The target is a ribosomal protein L7Ae-like RNA K-turn-binding protein from Bacillota.

Target sequence: MNNKIYSMIGIANKGGKVAIGYDVTCLNIEKNKSVLVLIAADASEKTKKNILYVCDKFNCKHIEYGEKELLGKFLGRKMVSVLSVNDENIASYLLNNL

Starting antibody Fv, with heavy (H:) and light (L:) chains each numbered sequentially: VH: QVQLQESGPGLVEPSGTLSLTCAVSGGSITDSTRWTWVRQTPGTGLEWIGEIFPNGSTNYNPSLKSRVTISVDKSKNQFSLKLSSVIAADTAAYYCARLDFAEDFGYYWGQGTLVTVSS VL: DIQMTQSPSSLSASVGDRVSITCRASQNIGDLLNWYQQKPGKAPKLLINAGDTLQSGVPSRVSGSGSGTDFTLTISSLQSEDFATYYCQQLFSLPYTFGQGTKVEIK

This is the structural model for those sequences.
Amino acid sequence: MNNKIYSMIGIANKGGKVAIGYDVTCLNIEKNKSVLVLIAADASEKTKKNILYVCDKFNCKHIEYGEKELLGKFLGRKMVSVLSVNDENIASYLLNNL
Amino acid sequence: QVQLQESGPGLVEPSGTLSLTCAVSGGSITDSTRWTWVRQTPGTGLEWIGEIFPNGSTNYNPSLKSRVTISVDKSKNQFSLKLSSVIAADTAAYYCARLDFAEDFGYYWGQGTLVTVSS
Amino acid sequence: DIQMTQSPSSLSASVGDRVSITCRASQNIGDLLNWYQQKPGKAPKLLINAGDTLQSGVPSRVSGSGSGTDFTLTISSLQSEDFATYYCQQLFSLPYTFGQGTKVEIK
Repeated sequence: MNNKIYSMIGIANKGGKVAIGYDVTCLNIEKNKSVLVLIAADASEKTKKNILYVCDKFNCKHIEYGEKELLGKFLGRKMVSVLSVNDENIASYLLNNL
Repeated sequence: QVQLQESGPGLVEPSGTLSLTCAVSGGSITDSTRWTWVRQTPGTGLEWIGEIFPNGSTNYNPSLKSRVTISVDKSKNQFSLKLSSVIAADTAAYYCARLDFAEDFGYYWGQGTLVTVSS
Repeated sequence: DIQMTQSPSSLSASVGDRVSITCRASQNIGDLLNWYQQKPGKAPKLLINAGDTLQSGVPSRVSGSGSGTDFTLTISSLQSEDFATYYCQQLFSLPYTFGQGTKVEIK
């Protein structure tokens, strides 16, 4: 498991560059604030389908990465299935380290 | 290979406007990179001024935001810097740069041009 | 703004010496830190990105280490062409601030 990715997500969240959760991610996509949407690989198929529809509608970049429990651990939550990365440098970092 | 060349007046009067252009060759300004201005003085060192995205969106250093405008001219394959109400402290070497997202996530710099603010 | 503090501001060393330059960020920036070399009259040149990734064409005697807040650039055996000023830059948070520079002088 690549702890660099999880660690950067945690650091970026503390820096105010990440929005956590399905509803706020959809709002950030719709408001053109989202640079990259991260979807946990073990998120439910319903969650994946719904968030991908929103990403495609608004031409928002997205990836599937990690496990919802590990994402939760680095974000101070029990589990995280979806999050929005709102910073270009952070998004590029995540994409370059996959 | 993409090359960057700054141009513009080397001398600007106080309270005037500093205006520089960066010519991009060997590539397109519409590529998905960020186009950036940085300046350097012996007193303040390197200072990031701002950036412009191919779609025209900008980010500026808050310390300069009220005085700075960065713009793109796609037809000339150039981007520019305007800094208004200049003072002696704005005397610096000005560099344009590009940020390469896809490779090494670093700045690739132009040659630089000295601008002196003097009456 | 994230403050980047370099140490030392200058140093003098002989060819063959090992030198180290440090850069401290005022907050955790992960490994989003670049190192640049600048020779007199020239633009800065990227040496290292992401804290430790050496750029193509940079000699292997140059290395970077660290993450979080503390970063080090090391030249393991100083050569005459390493006379320059070195800068760190954080790319974590706007504005993307630089360290004040470290001038390396060869005796």

Every structure and binding outcome described here is computed rather than measured.

The first mutant, H:F105D, replaces a CDR-H3 phenylalanine resting against the target's Asn89 and Ser92 (unprefixed residues always belong to the target). Predicted affinity is far lower, and no reliable pose emerges. A short, charged side chain probably cannot cover this helix surface as the ring does.

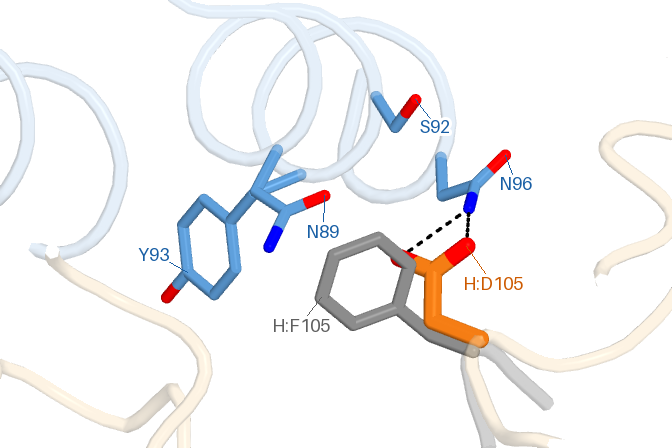
H:F105D beside Asn89, Ser92, Tyr93 and Asn96, with the old side chain gray, the new one orange and target residues blue. Each close-up shows one of several predicted models, with close polar atoms joined by dashes; the text follows the consensus of the predictions, so the two can differ.

H:F101L and H:F105L come together. H:Phe101 lies against Ser92, and its backbone hydrogen-bonds to Asn96. The pair is computed to be favorable and becomes the running best. H:Leu105 still leans on Asn89, H:Leu101 only grazes Ser92 and Asn96, and L:Tyr96 stops packing against Asn89. These thinner contacts do not explain the gain, but neither ring seems necessary.

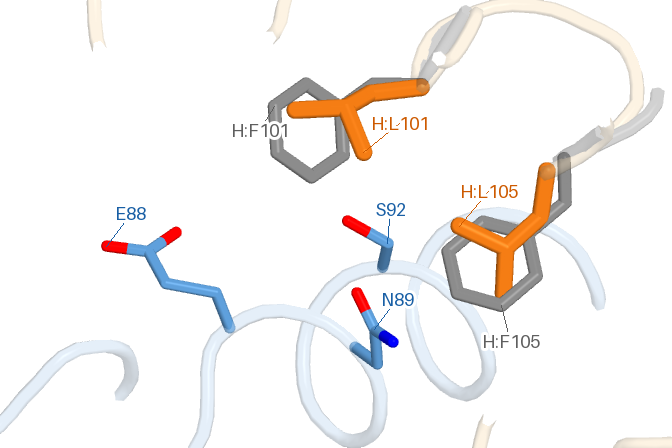
H:F101L and H:F105L with Glu88, Asn89 and Ser92.

L:F92Q alters a CDR-L3 ring nestled among Ile11, Ala12, Lys17 and Ile90. This mutant is far less likely to bind, by the model, which cannot place it confidently. A polar amide is presumably ill suited to so nonpolar a patch.

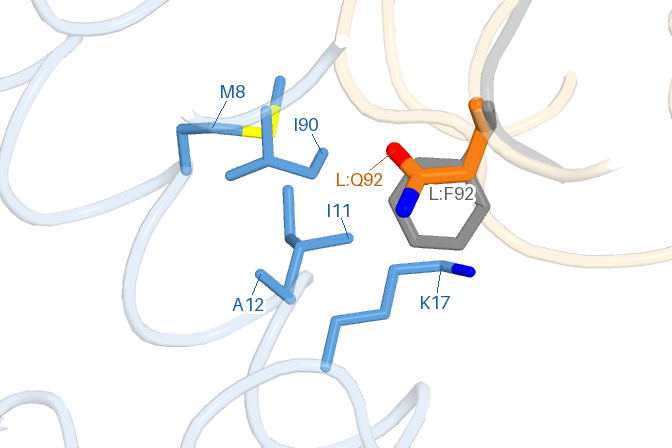
L:F92Q laid onto the earlier pose, with Met8, Ile11, Ala12, Lys17 and Ile90.

Further along CDR-L3, L:Y96N replaces a tyrosine that hydrogen-bonds to Asn89. The result is a poorer predicted binder. L:Asn96 hardly meets Asn89: it can form hydrogen bonds, but apparently lacks the reach.

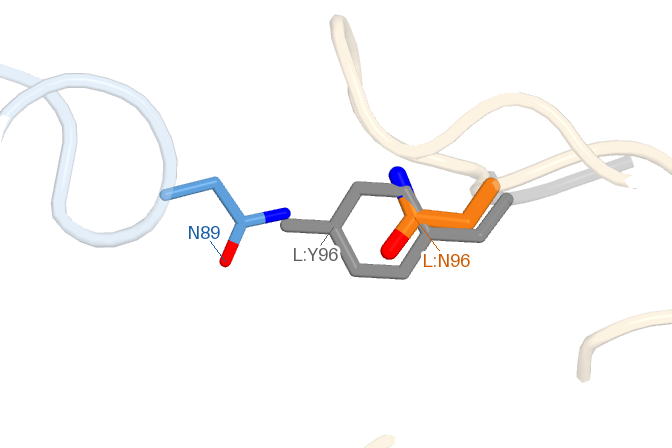
L:Y96N with Asn89.

L:F92L puts a branched aliphatic side chain in place of the ring between Ile11 and Ile90. Predicted affinity is much lower. Leucine packs only against Ile11, suggesting that this patch needs size and shape as well as hydrophobicity.

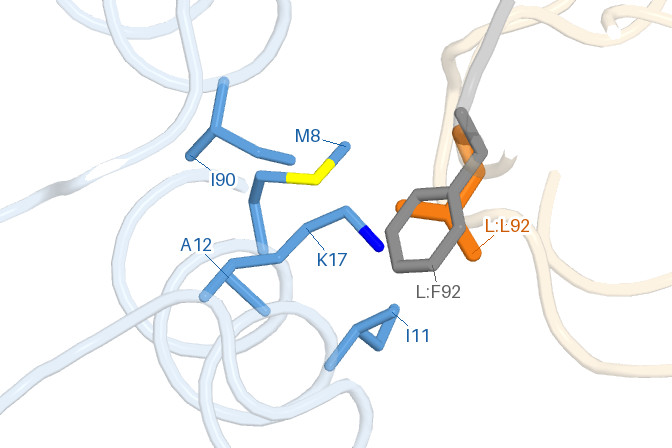
L:F92L with Met8, Ile11, Ala12, Lys17 and Ile90.

H:A102V enlarges a CDR-H3 alanine that just brushes Asn96. Predicted affinity is essentially unchanged, and the running best keeps alanine. Valine makes the same glancing contact, so its extra methyl groups seem to find nothing to fill.

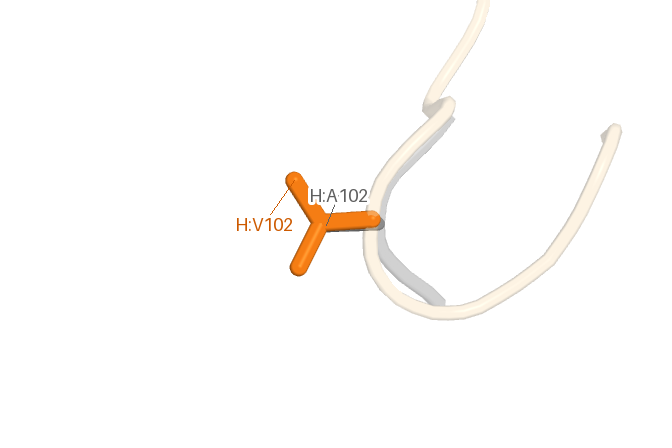
H:A102V, with no target residue near enough to draw.

The next mutant combines L:L32F, at a CDR-L1 leucine lying against Met8 and Tyr93, with L:F92Y, at the ring on the Ile11 patch. It is computed to be strongly unfavorable. Yet L:Phe32 adds contacts with Asn89 and Ile90, while L:Tyr92, though losing Ala12, hydrogen-bonds to the Ile11 backbone and, through its own backbone, to Lys17. Two enlarged side chains may crowd each other near Ile90, but neither can be blamed alone.

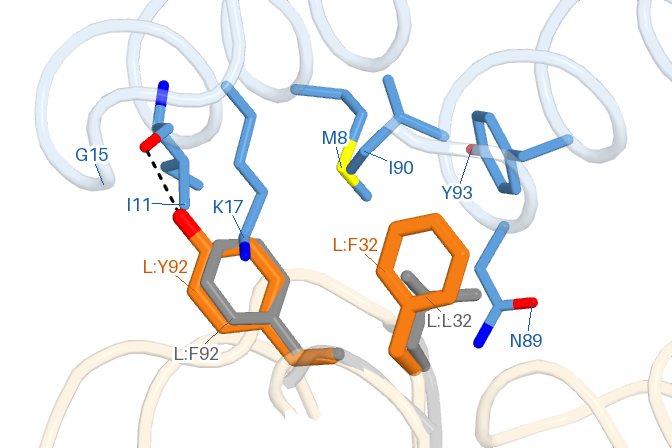
L:L32F and L:F92Y with Met8, Ile11, Gly15, Lys17, Asn89, Ile90 and Tyr93.

In CDR-H1, H:R34M replaces an arginine that hydrogen-bonds to Asn89. The mutant is a much poorer predicted binder, with no dependable pose. Methionine is long but has neither a side-chain donor nor a positive charge, and the loss of either could matter.

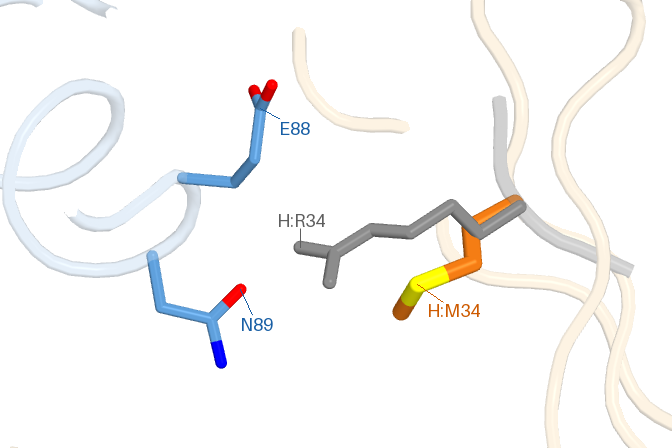
H:R34M laid onto the earlier pose, with Glu88 and Asn89.

L:G30V adds a side chain where a CDR-L1 glycine skims Met8 and Ile11. By the model, this mutant is less likely to bind. Valine does pack against both residues, so the cost may lie in crowding, or in a loop conformation that suits glycine.

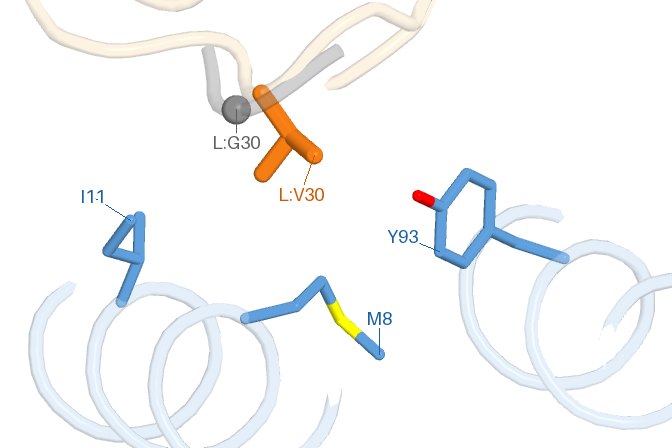
L:G30V with Met8, Ile11 and Tyr93.

H:D104N neutralizes a CDR-H3 aspartate that has no consistent contact with the target. Predicted affinity is higher, and the substitution joins the running best. H:Asn104 touches Asn96 only lightly. Perhaps a neutral amide gives up its water more easily than a carboxylate at the interface edge.

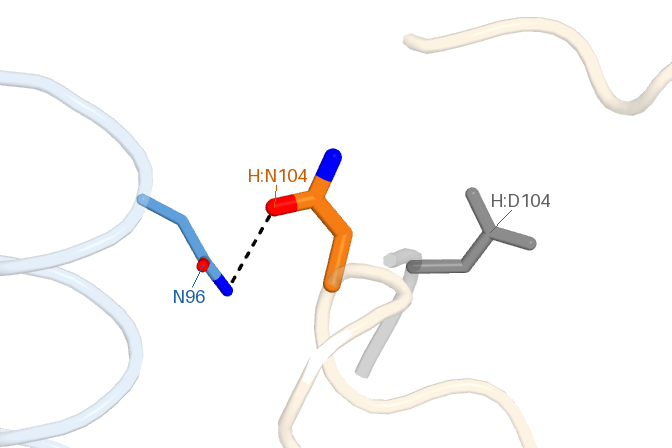
H:D104N with Asn96.

L:F92H changes the phenylalanine that now contacts Gly15 as well as Ile11, Ala12, Lys17 and Ile90, and whose backbone hydrogen-bonds to Lys17. The substitution is computed to be highly unfavorable, and the pose becomes uncertain. Histidine is aromatic, but probably too small and polar here.

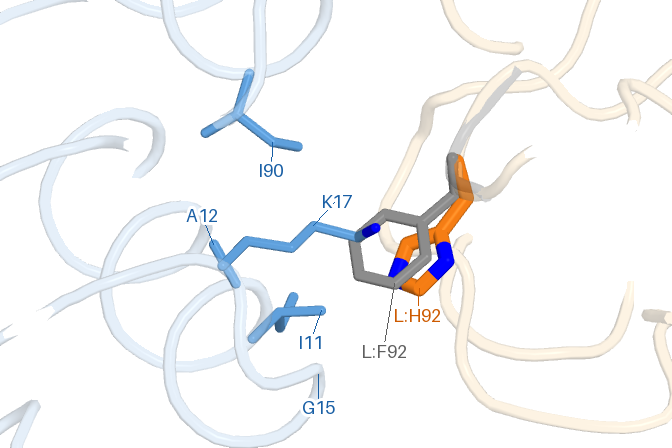
L:F92H laid onto the earlier pose, with Ile11, Ala12, Gly15, Lys17 and Ile90.

L:F92G removes that same side chain from the Ile11 patch altogether. Predicted affinity is far lower, again without a trustworthy pose. Glycine would leave the nonpolar surface uncovered and could loosen the loop.

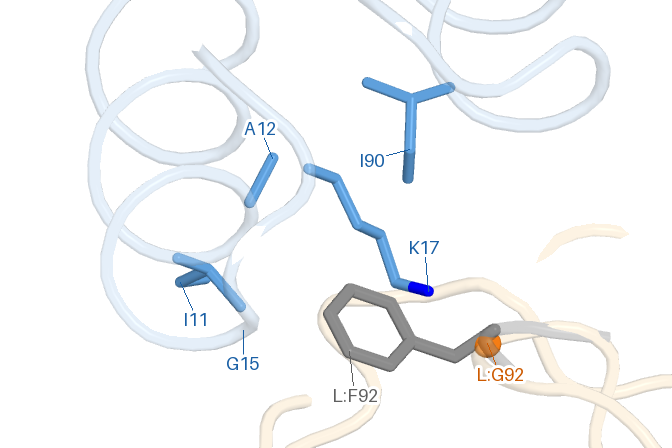
L:F92G laid onto the earlier pose, with Ile11, Ala12, Gly15, Lys17 and Ile90.

H:S32R and H:R34K are paired in CDR-H1, where the serine makes no lasting target contact and the arginine bonds to Asn89. This mutant is a better predicted binder, and both substitutions carry forward. H:Lys34 keeps the hydrogen bond, as a charged donor can, although H:Arg32 sits near the like-charged Lys61. Elsewhere, H:Leu101 settles against Ser92, the H:Glu103 backbone bonds to Asn96, and L:Asp31 forms a salt bridge with Lys4. The gain may reflect this wider adjustment and cannot be assigned to either substitution.

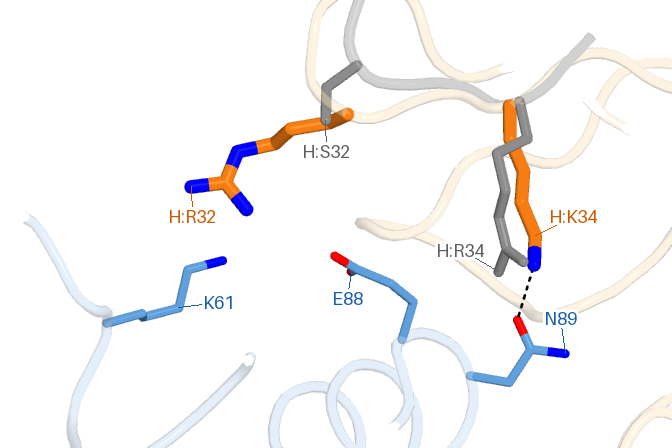
H:S32R and H:R34K with Lys61, Glu88 and Asn89.

L:L32R puts a charge in place of the leucine against Met8 and Tyr93. The model rates this mutant much less likely to bind and finds no convincing pose. Burying a long, charged side chain against these largely nonpolar neighbors is probably costly.

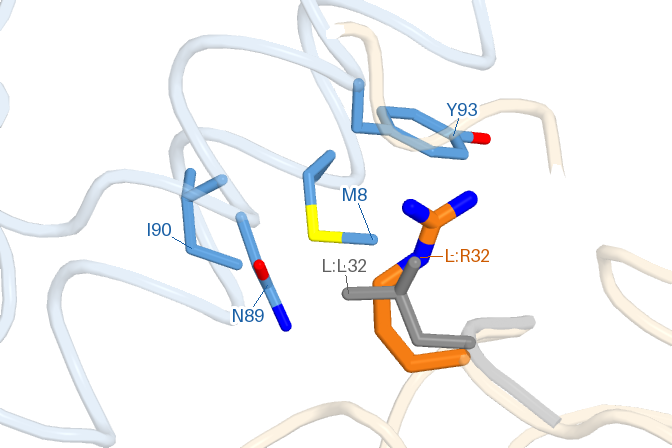
L:L32R laid onto the earlier pose, with Met8, Asn89, Ile90 and Tyr93.

H:Y107M changes a CDR-H3 tyrosine that stays off the target. It is computed to be favorable and enters the running best. Methionine makes no regular contact either, but H:Asn104 now packs against Asn96, and the backbone hydrogen bond to Asn96 passes from H:Glu103 to H:Ala102. The L:Asp31 salt bridge to Lys4 and the L:Ser93 hydrogen bond to Lys17 disappear. The benefit is probably indirect, through the seating of the loop.

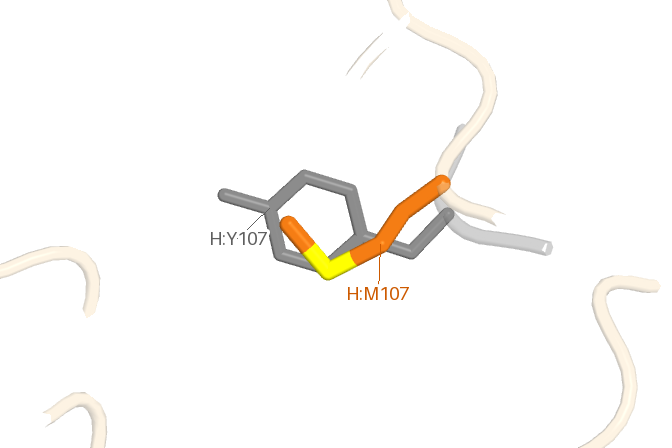
H:Y107M, with no target residue close enough to show.

H:L105Q makes a polar residue of the leucine covering Asn89 and Ser92. Predicted affinity is much lower. Glutamine stays against Asn89 and hydrogen-bonds to its backbone, but loses Ser92, and hydrogen bonds to Ser92, Asn96 and Lys17 are reshuffled elsewhere. Together with the aspartate result, this suggests that nonpolar cover matters more here than an added hydrogen bond.

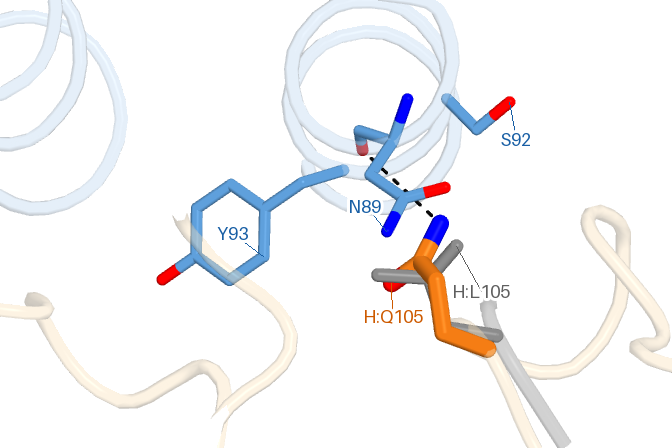
H:L105Q with Asn89, Ser92 and Tyr93.

The best design overall carries H:S32R, H:R34K, H:F101L, H:D104N, H:F105L and H:Y107M, with the light chain unchanged. It is a far better predicted binder than the start, and its interface is modelled with confidence.

Final sequence: VH: QVQLQESGPGLVEPSGTLSLTCAVSGGSITDRTKWTWVRQTPGTGLEWIGEIFPNGSTNYNPSLKSRVTISVDKSKNQFSLKLSSVIAADTAAYYCARLDLAENLGMYWGQGTLVTVSS VL: DIQMTQSPSSLSASVGDRVSITCRASQNIGDLLNWYQQKPGKAPKLLINAGDTLQSGVPSRVSGSGSGTDFTLTISSLQSEDFATYYCQQLFSLPYTFGQGTKVEIK

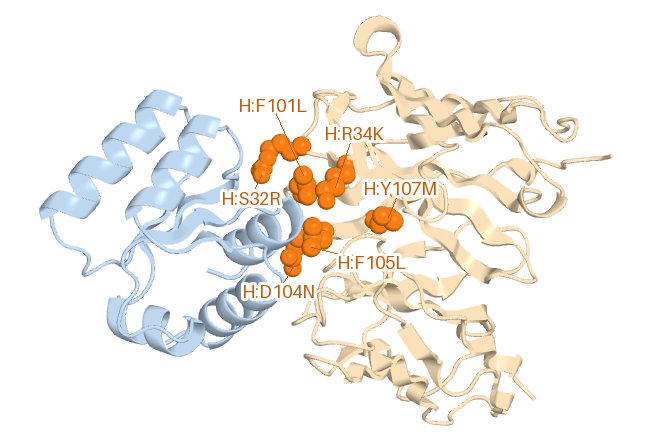
The final complex, with the target pale blue, the binder pale orange and the side chains that differ from the start as orange spheres.

The predictions favor a binder that covers the target's nonpolar surface and supplies hydrogen bonds to Asn89. The patch around Ile11 and Ile90 prefers phenylalanine at L:92, since every smaller or more polar replacement tested alone is computed to be strongly unfavorable. Beside it, Met8 and Tyr93 suit leucine at L:32, and glycine is preferred to valine at L:30.

Asn89 is best served by a long, positively charged donor at H:34, tyrosine at L:96 and the backbone of L:Leu91. Along the same helix, the models favor a hydrophobic side chain at H:105, with H:Leu101 over Glu88 and Ser92 and a neutral H:Asn104 next to Asn96. They disfavor charged or polar side chains at H:105 and L:92, arginine at L:32, and enlarging L:32 and L:92 together. Extra contacts alone do not ensure higher predicted affinity, while residues off the interface, such as H:107, can still raise it.